# A nanobody interface on the β-sheet of an NTF2-related export protein

An exposed β-sheet poses a mixed chemical problem: nonpolar side chains lie among hydroxyl, amide and charged groups, and a binder must cover the former without leaving the latter stripped of water and unpaired. The sheet considered here belongs to an NTF2-related export protein from Chelicerata, and the binder is a nanobody. All structures and outcomes are computed predictions, and no binding has been measured.

Target sequence: MTDKRSKVDLSGQSGIDFSKLFYETMDKKRHLVSNLYLDTATLVWNGNPYQGKENISKFYETLPVSSTDIRSVDAQPILDEYVQGQTTVLVSVSGIVKFTGRSSTLYSESFLLTAQQGSSGNVWKIVSDCFRFHETLS

Starting nanobody: DVQLQASGGGSVQAGGSLRLSCVASQNISDIPLMGWYRQVPGSQRERVALIFVIVKIYAGSVEGRFTISRDNAKNSIYLQMNNLKPEDSAVYYCRAYGRGGYWGQGTQVTVSS

A model of the two together, with the target as the first chain:
Amino acid sequence: MTDKRSKVDLSGQSGIDFSKLFYETMDKKRHLVSNLYLDTATLVWNGNPYQGKENISKFYETLPVSSTDIRSVDAQPILDEYVQGQTTVLVSVSGIVKFTGRSSTLYSESFLLTAQQGSSGNVWKIVSDCFRFHETLS
Amino acid sequence: DVQLQASGGGSVQAGGSLRLSCVASQNISDIPLMGWYRQVPGSQRERVALIFVIVKIYAGSVEGRFTISRDNAKNSIYLQMNNLKPEDSAVYYCRAYGRGGYWGQGTQVTVSS
């Protein structure tokens, strides 16, 4: 429980793996996606804030079915500790999302993730999430 | 490339206040995570405060005394430092977390007893 060097290695792989899990859950198992968030997490979705896991869940259930194509993932560890016993990673994603009934749209999403130790290893949870649409593809 | 310019450092007596400013050369609306770090010579930089969109996170040693804020219209973040202690003396840096991460130039804060 003393491995600061592992934070860098874990953050790279964990960011990519988390992003894949997140969008697969969002696209195929929407009702489970809020489990990836801390109870106190925040989401800002196109400038609209949602405070707390319950409110995030309610919002996500209002969205149509989606299909997401991830184009890039960049994971950057926050090397200095700010919360004792936790590792924090910023994951920046860009890609294309298609909601049923809408045109495919470029998006960006940033996750502030924290790792918590679980019985079977680290469990990654979203502390804060920011999603923005960009240009609609025509 | 985003360039960051930190300012507002100086010398104050313990119990005093300073306000640090960090101005970015480009639009920060698309940079969700920014923050302040500090460094004493011979030590690693330590995180002082982060702001992720609207969420503010502080080091325990400064919580209740420091306030980070963000003004996207001015491409700036700020650190209001109240009730300063000699232990707060350091070079303060601002950082934008984006593609590759960027550091500003530091501003010296010196707190005397």

Numbering is sequential along each chain and follows no antibody scheme. Residues belong to the nanobody unless assigned to the target. Each mutant is built on, and compared with, the best design so far, called the reference.

## CDR2 and CDR3 positions

F52I+G101E is predicted to bind more weakly than the starting design. It exchanges a CDR2 ring for a branched aliphatic group and adds an acid to CDR3. Neither molecule is placed reliably on the target, so contacts cannot explain the difference, and the start remains the reference.

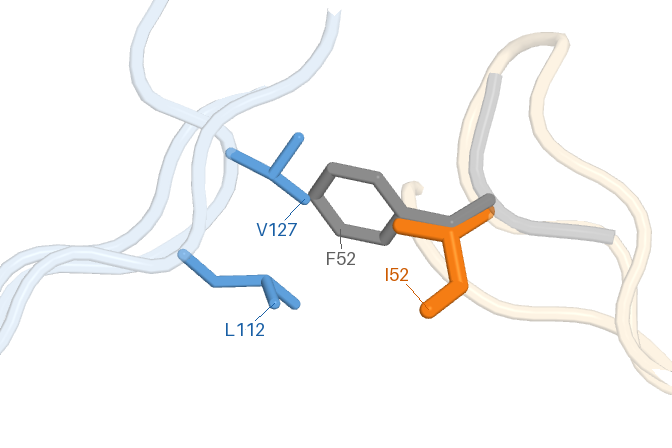
F52I near target L112 and V127, with the old binder laid onto the new pose (old side chain gray, new orange, target residues blue). Each close-up shows one of several predicted models, with close polar atoms joined by dashes; a bond that most other predictions lack is treated as absent in the text.

With G98H, the modelled interface improves, and this mutant becomes the reference. The nanobody now has a defined pose, although H98 makes no consistent target contact. Replacing a flexible glycine may help indirectly by restricting the shape of CDR3.

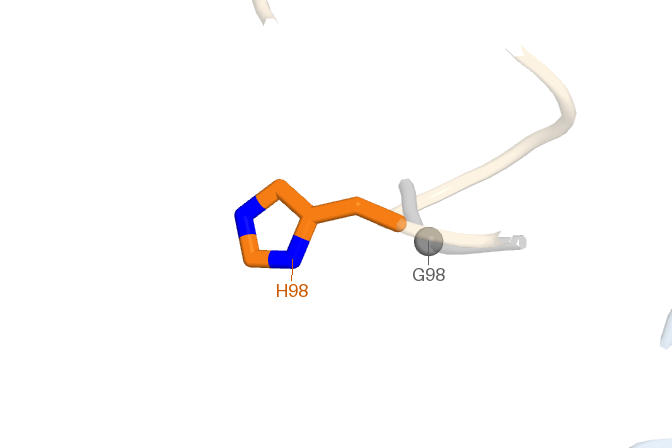
G98H, with no target residue close enough to be drawn.

## The central strands and their neighbours

F52L is expected to reduce affinity sharply and is not retained. In the reference, F52 lies against target S110, L112, S128, D129 and C130, whereas the leucine mutant cannot be positioned reliably. Leucine is also hydrophobic, which suggests that the breadth and flatness of the ring matter on these strands.

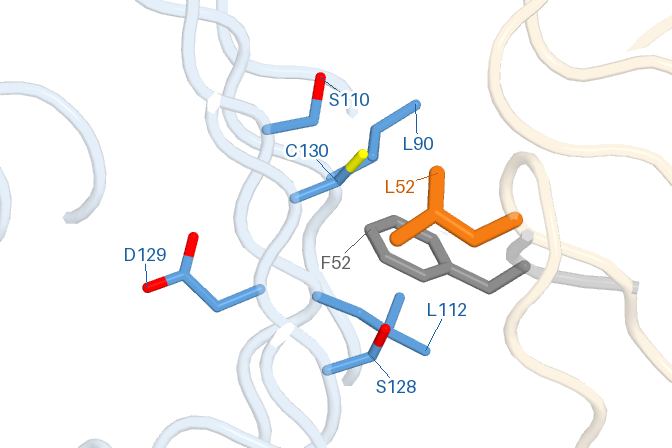
F52L among target L90, S110, L112, S128, D129 and C130.

P32D+G100N is predicted to bind far more weakly. P32 in CDR1 ordinarily rests on target S110, and the G100 backbone in CDR3 hydrogen-bonds to target Q76. The defined pose is lost, perhaps through burial of a charge or through strain in CDR3.

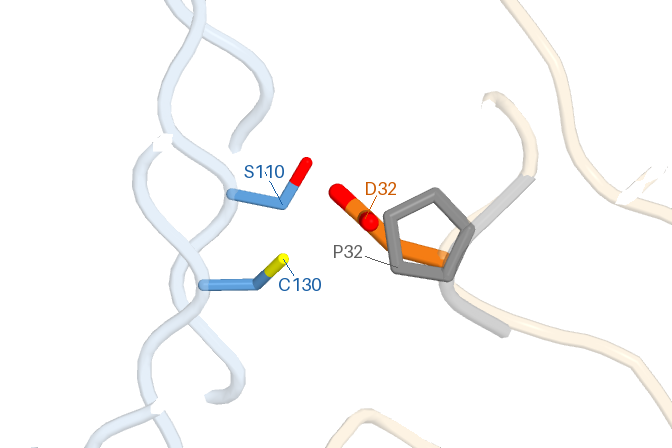
P32D beside target S110 and C130, with the mutant laid onto the earlier pose.

The modelled interface deteriorates with P32L+G101L. Before mutation, P32 meets target S110 and G101 only grazes target Q76; afterwards, the placement is uncertain. Both leucines add bulk, and losing proline may also loosen CDR1.

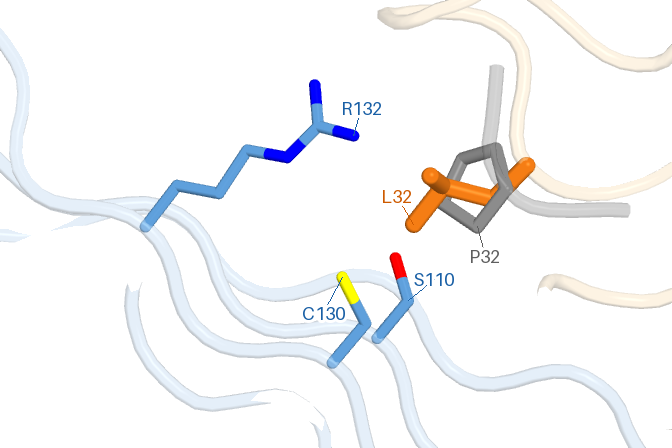
P32L near target S110, C130 and R132.

For Y97T+G101Y, a large loss of affinity is expected. Y97 in CDR3 covers target Q76, I78 and L90, a span that threonine probably cannot match, while tyrosine at 101 greatly enlarges a marginal contact residue. With no dependable pose for the mutant, the two effects cannot be separated.

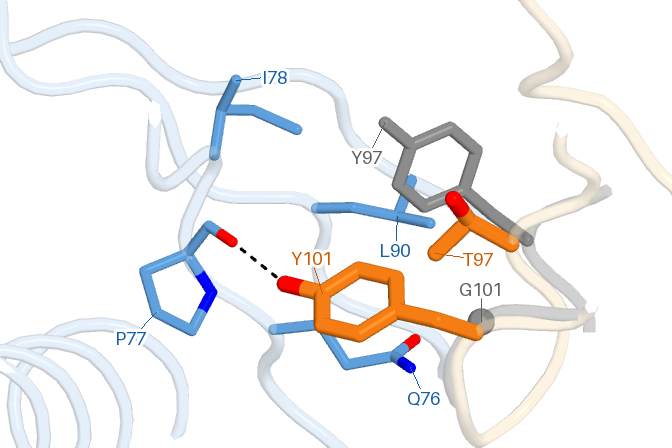
Y97T+G101Y with target Q76, P77, I78 and L90.

F52Y+I57L makes the modelled interface deteriorate markedly. In the reference, I57 only brushes target L112, whereas F52 is closely surrounded by target side chains. An added hydroxyl may be hard to accommodate there, but the mutant's pose is unresolved and I57L may contribute.

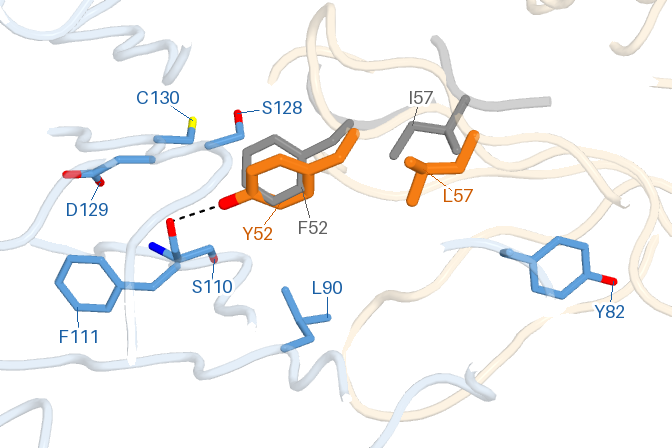
F52Y+I57L with target Y82, L90, S110, F111, S128, D129 and C130.

Much weaker binding is predicted for F52S+G100T. Serine removes the ring that covers target L112 and C130, and threonine branches beside the backbone that bonds to target Q76. Either change could account for the absence of a settled pose.

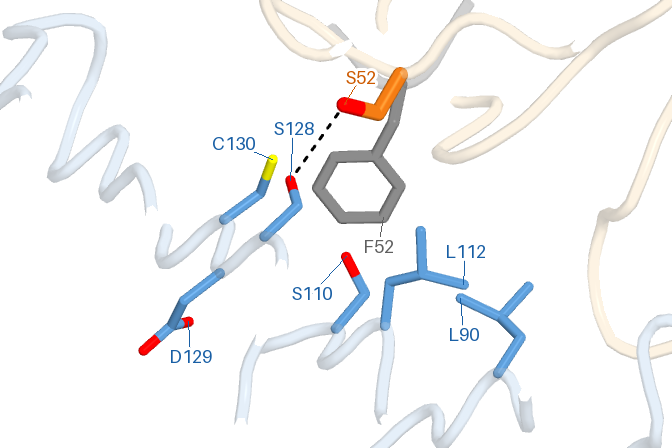
F52S among target L90, S110, L112, S128, D129 and C130.

P32V+F52L is expected to reduce affinity greatly. Both original residues touch target S110, and their aliphatic replacements yield no reliable complex. F52L alone has a similar effect, so little can be inferred about valine.

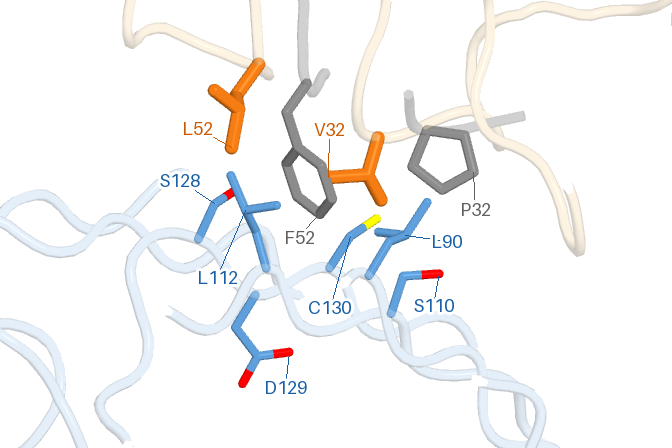
P32V+F52L with target L90, S110, L112, S128, D129 and C130.

With F52L+G100K, the modelled interface deteriorates severely. The loss of the central ring is joined by a long cation at the position that bonds to target Q76. The pose becomes uncertain, and F52L masks any separate cost of lysine.

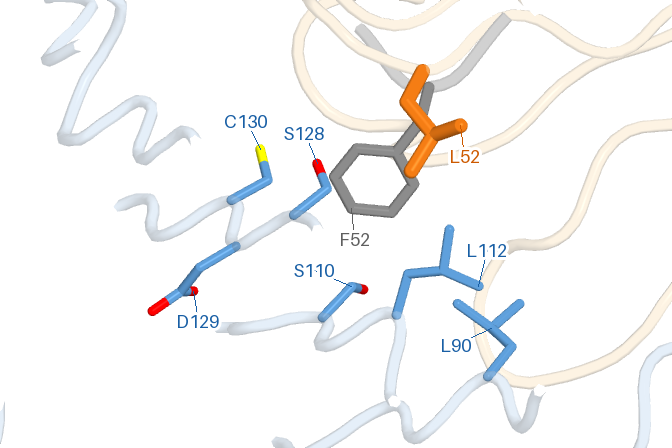
F52L in this double mutant, with target L90, S110, L112, S128, D129 and C130.

## The flanks of the site

S29K+F52L is predicted to bind much more weakly. The S29 backbone in CDR1 hydrogen-bonds to target R132, so lysine could bring like charges together. The mutant has no trustworthy placement, however, and F52L suffices to explain that.

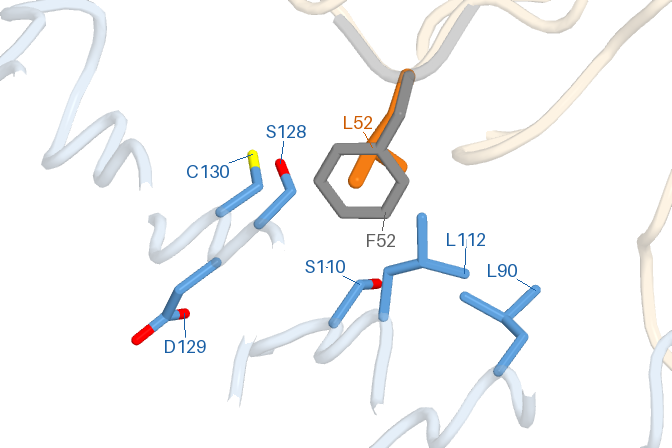
The F52L mutation against target L90, S110, L112, S128, D129 and C130.

D30Q+V53Y brings a steep fall in expected affinity. In the reference, D30 forms a salt bridge with target R132, and V53 in CDR2 fits against target V44 and C130. Glutamine removes the charge and tyrosine may crowd the valine's site, but the mutant's uncertain pose leaves the cause open.

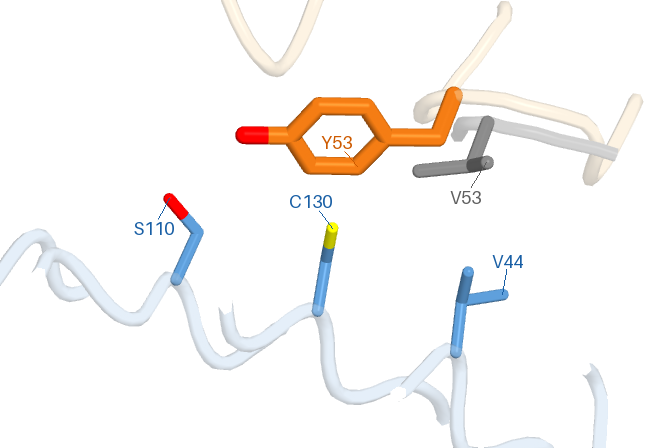
V53Y near target V44, S110 and C130.

Weaker binding is predicted for R99I+G100V. R99 lightly touches target D74 and Q76, next to the G100 backbone bond to that glutamine. Branched hydrocarbons plausibly suit this polar patch poorly and may distort the loop; no firm pose results.

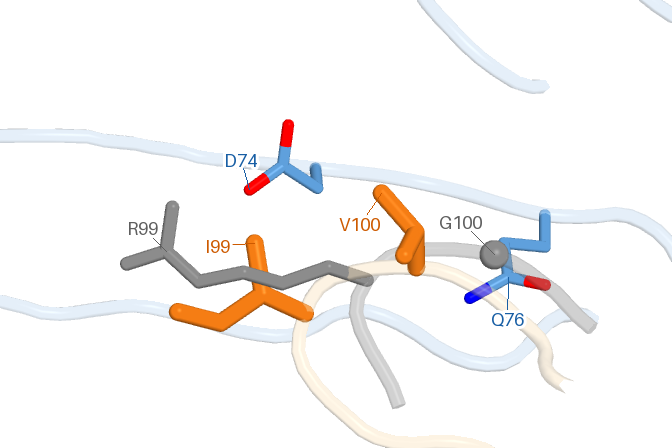
R99I+G100V beside target D74 and Q76.

L33H+G101A causes the modelled interface to deteriorate substantially, leaving the G98H design as the reference. L33 in CDR1 sits against target I78 and L90, and the mutant cannot be placed with confidence. A polar imidazole on this nonpolar patch seems a likelier cause than a methyl group near target Q76, although neither is tested alone.

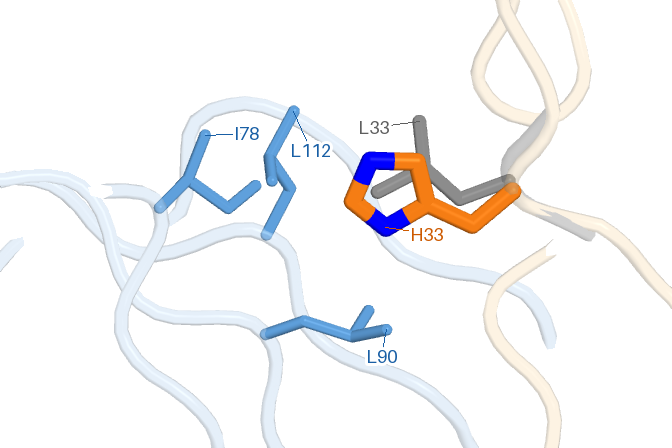
L33H with target I78, L90 and L112, the mutant laid onto the earlier pose.

V55Y+Y97F is predicted to bind far more tightly and becomes the reference. Whereas V55 in CDR2 contacts target T42, Y55 lies against target L112, V127 and S128, adjoining the surface under F52. Position 97, without its hydroxyl, keeps target I78 but loses Q76 and L90, and nanobody R47 no longer meets target Y82. Wider aromatic coverage of the sheet may outweigh these losses, but neither mutation can be credited individually.

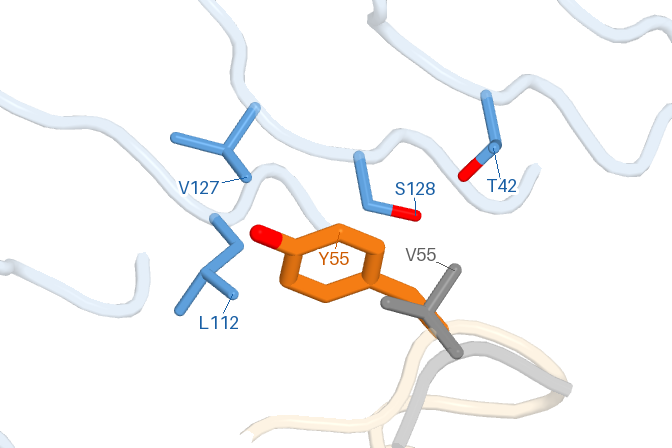
V55Y with target T42, L112, V127 and S128.

## CDR1, the core and CDR3

S29V+D30W is expected to enhance affinity, and both mutations are carried forward. The backbone hydrogen bond and salt bridge to target R132 give way to packing: V29 touches that arginine, and W30 spreads over target S108, R132 and H134. Exposed ion pairs often contribute little in water, and a broad indole may gain more against arginine and histidine. An acid at position 30 is therefore dispensable, at least in this combination.

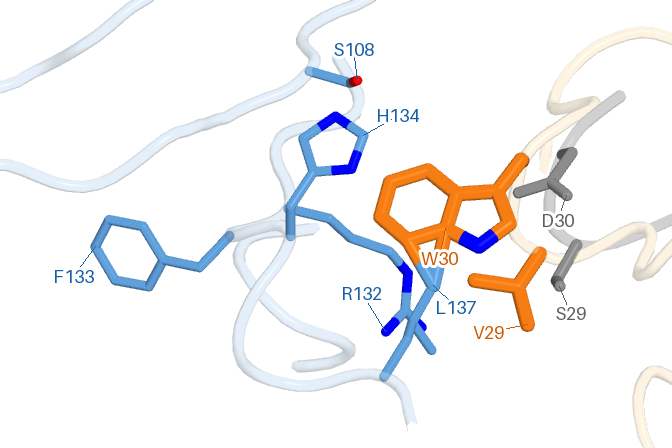
S29V+D30W with target S108, R132, F133, H134 and L137.

For L33V+F52L, predicted binding is far weaker, and the reference is unchanged. F52 by now also reaches target L90, which L33 contacts along with target I78. Shrinking both side chains presumably thins this shared packing, and the pose is lost, as it is with F52L alone.

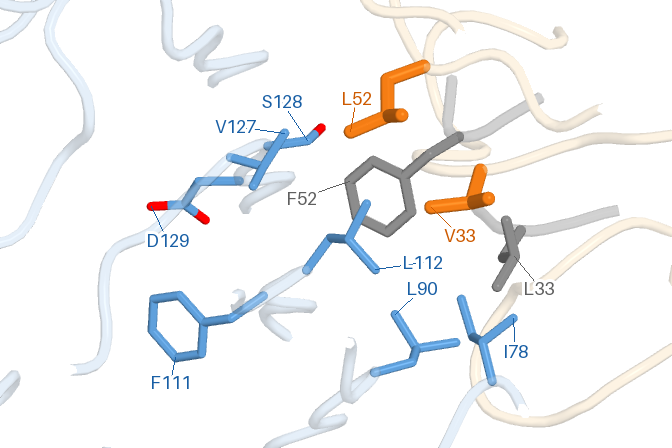
L33V+F52L with target I78, L90, F111, L112, V127, S128 and D129.

With R95V+G101S, the modelled interface improves, giving a new reference. V95 gives up the arginine's glancing contact with target Q76, while S101 skims that residue much as glycine does. The gains lie elsewhere in CDR3: F97 now presses on target Q76, and R99 hydrogen-bonds to target S72 and lies against target D74. The pair may act by letting the loop settle closer to the sheet.

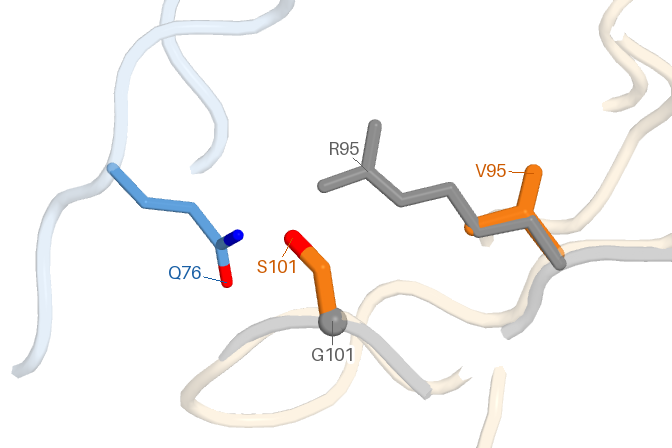
R95V+G101S near target Q76.

## The whole interface

The best design overall is S29V+D30W+V55Y+R95V+Y97F+G98H+G101S. It is predicted to bind far more tightly than the start, and its interface is modelled with confidence.

Final nanobody: DVQLQASGGGSVQAGGSLRLSCVASQNIVWIPLMGWYRQVPGSQRERVALIFVIYKIYAGSVEGRFTISRDNAKNSIYLQMNNLKPEDSAVYYCVAFHRGSYWGQGTQVTVSS

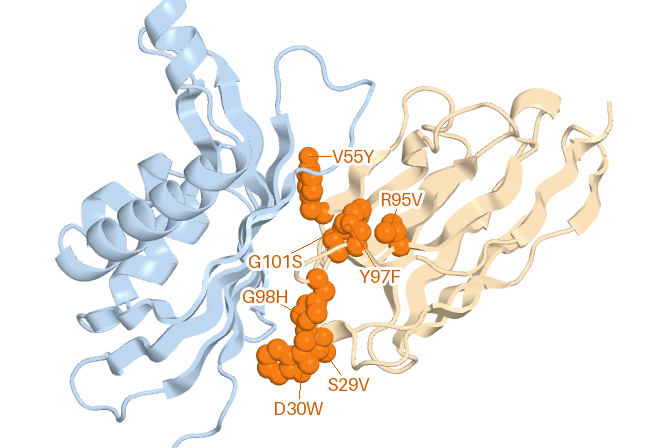
The final complex, with the target pale blue, the nanobody pale orange and side chains that differ from the start as orange spheres.

The predictions favor an aromatic and aliphatic core laid across the sheet. At its centre, F52 covers target L90, S110 to L112 and S128 to C130, with Y55 alongside on target L112, V127 and S128. Nonpolar residues surround them: P32 on target S110 and C130, L33 on target I78 and L90, V53 and I54 on target V44, and F97 on target Q76 and I78.

The flanks call for different chemistry. At target R132 and H134, the predictions prefer the packing of V29 and W30 to the original polar pair. On the other side, R99 hydrogen-bonds to target S72, S94 and the S92 backbone, while the G100 backbone bonds to target Q76. H98 and the V95 and S101 pair appear to support this loop indirectly.

The clearest mutation to avoid is F52L, and every other replacement tried at that position also occurs in a mutant predicted to bind more weakly. On the less direct evidence of paired mutations, the predictions also favor keeping proline at 32, leucine at 33, a compact side chain at 53, a ring at 97, arginine at 99 and glycine at 100.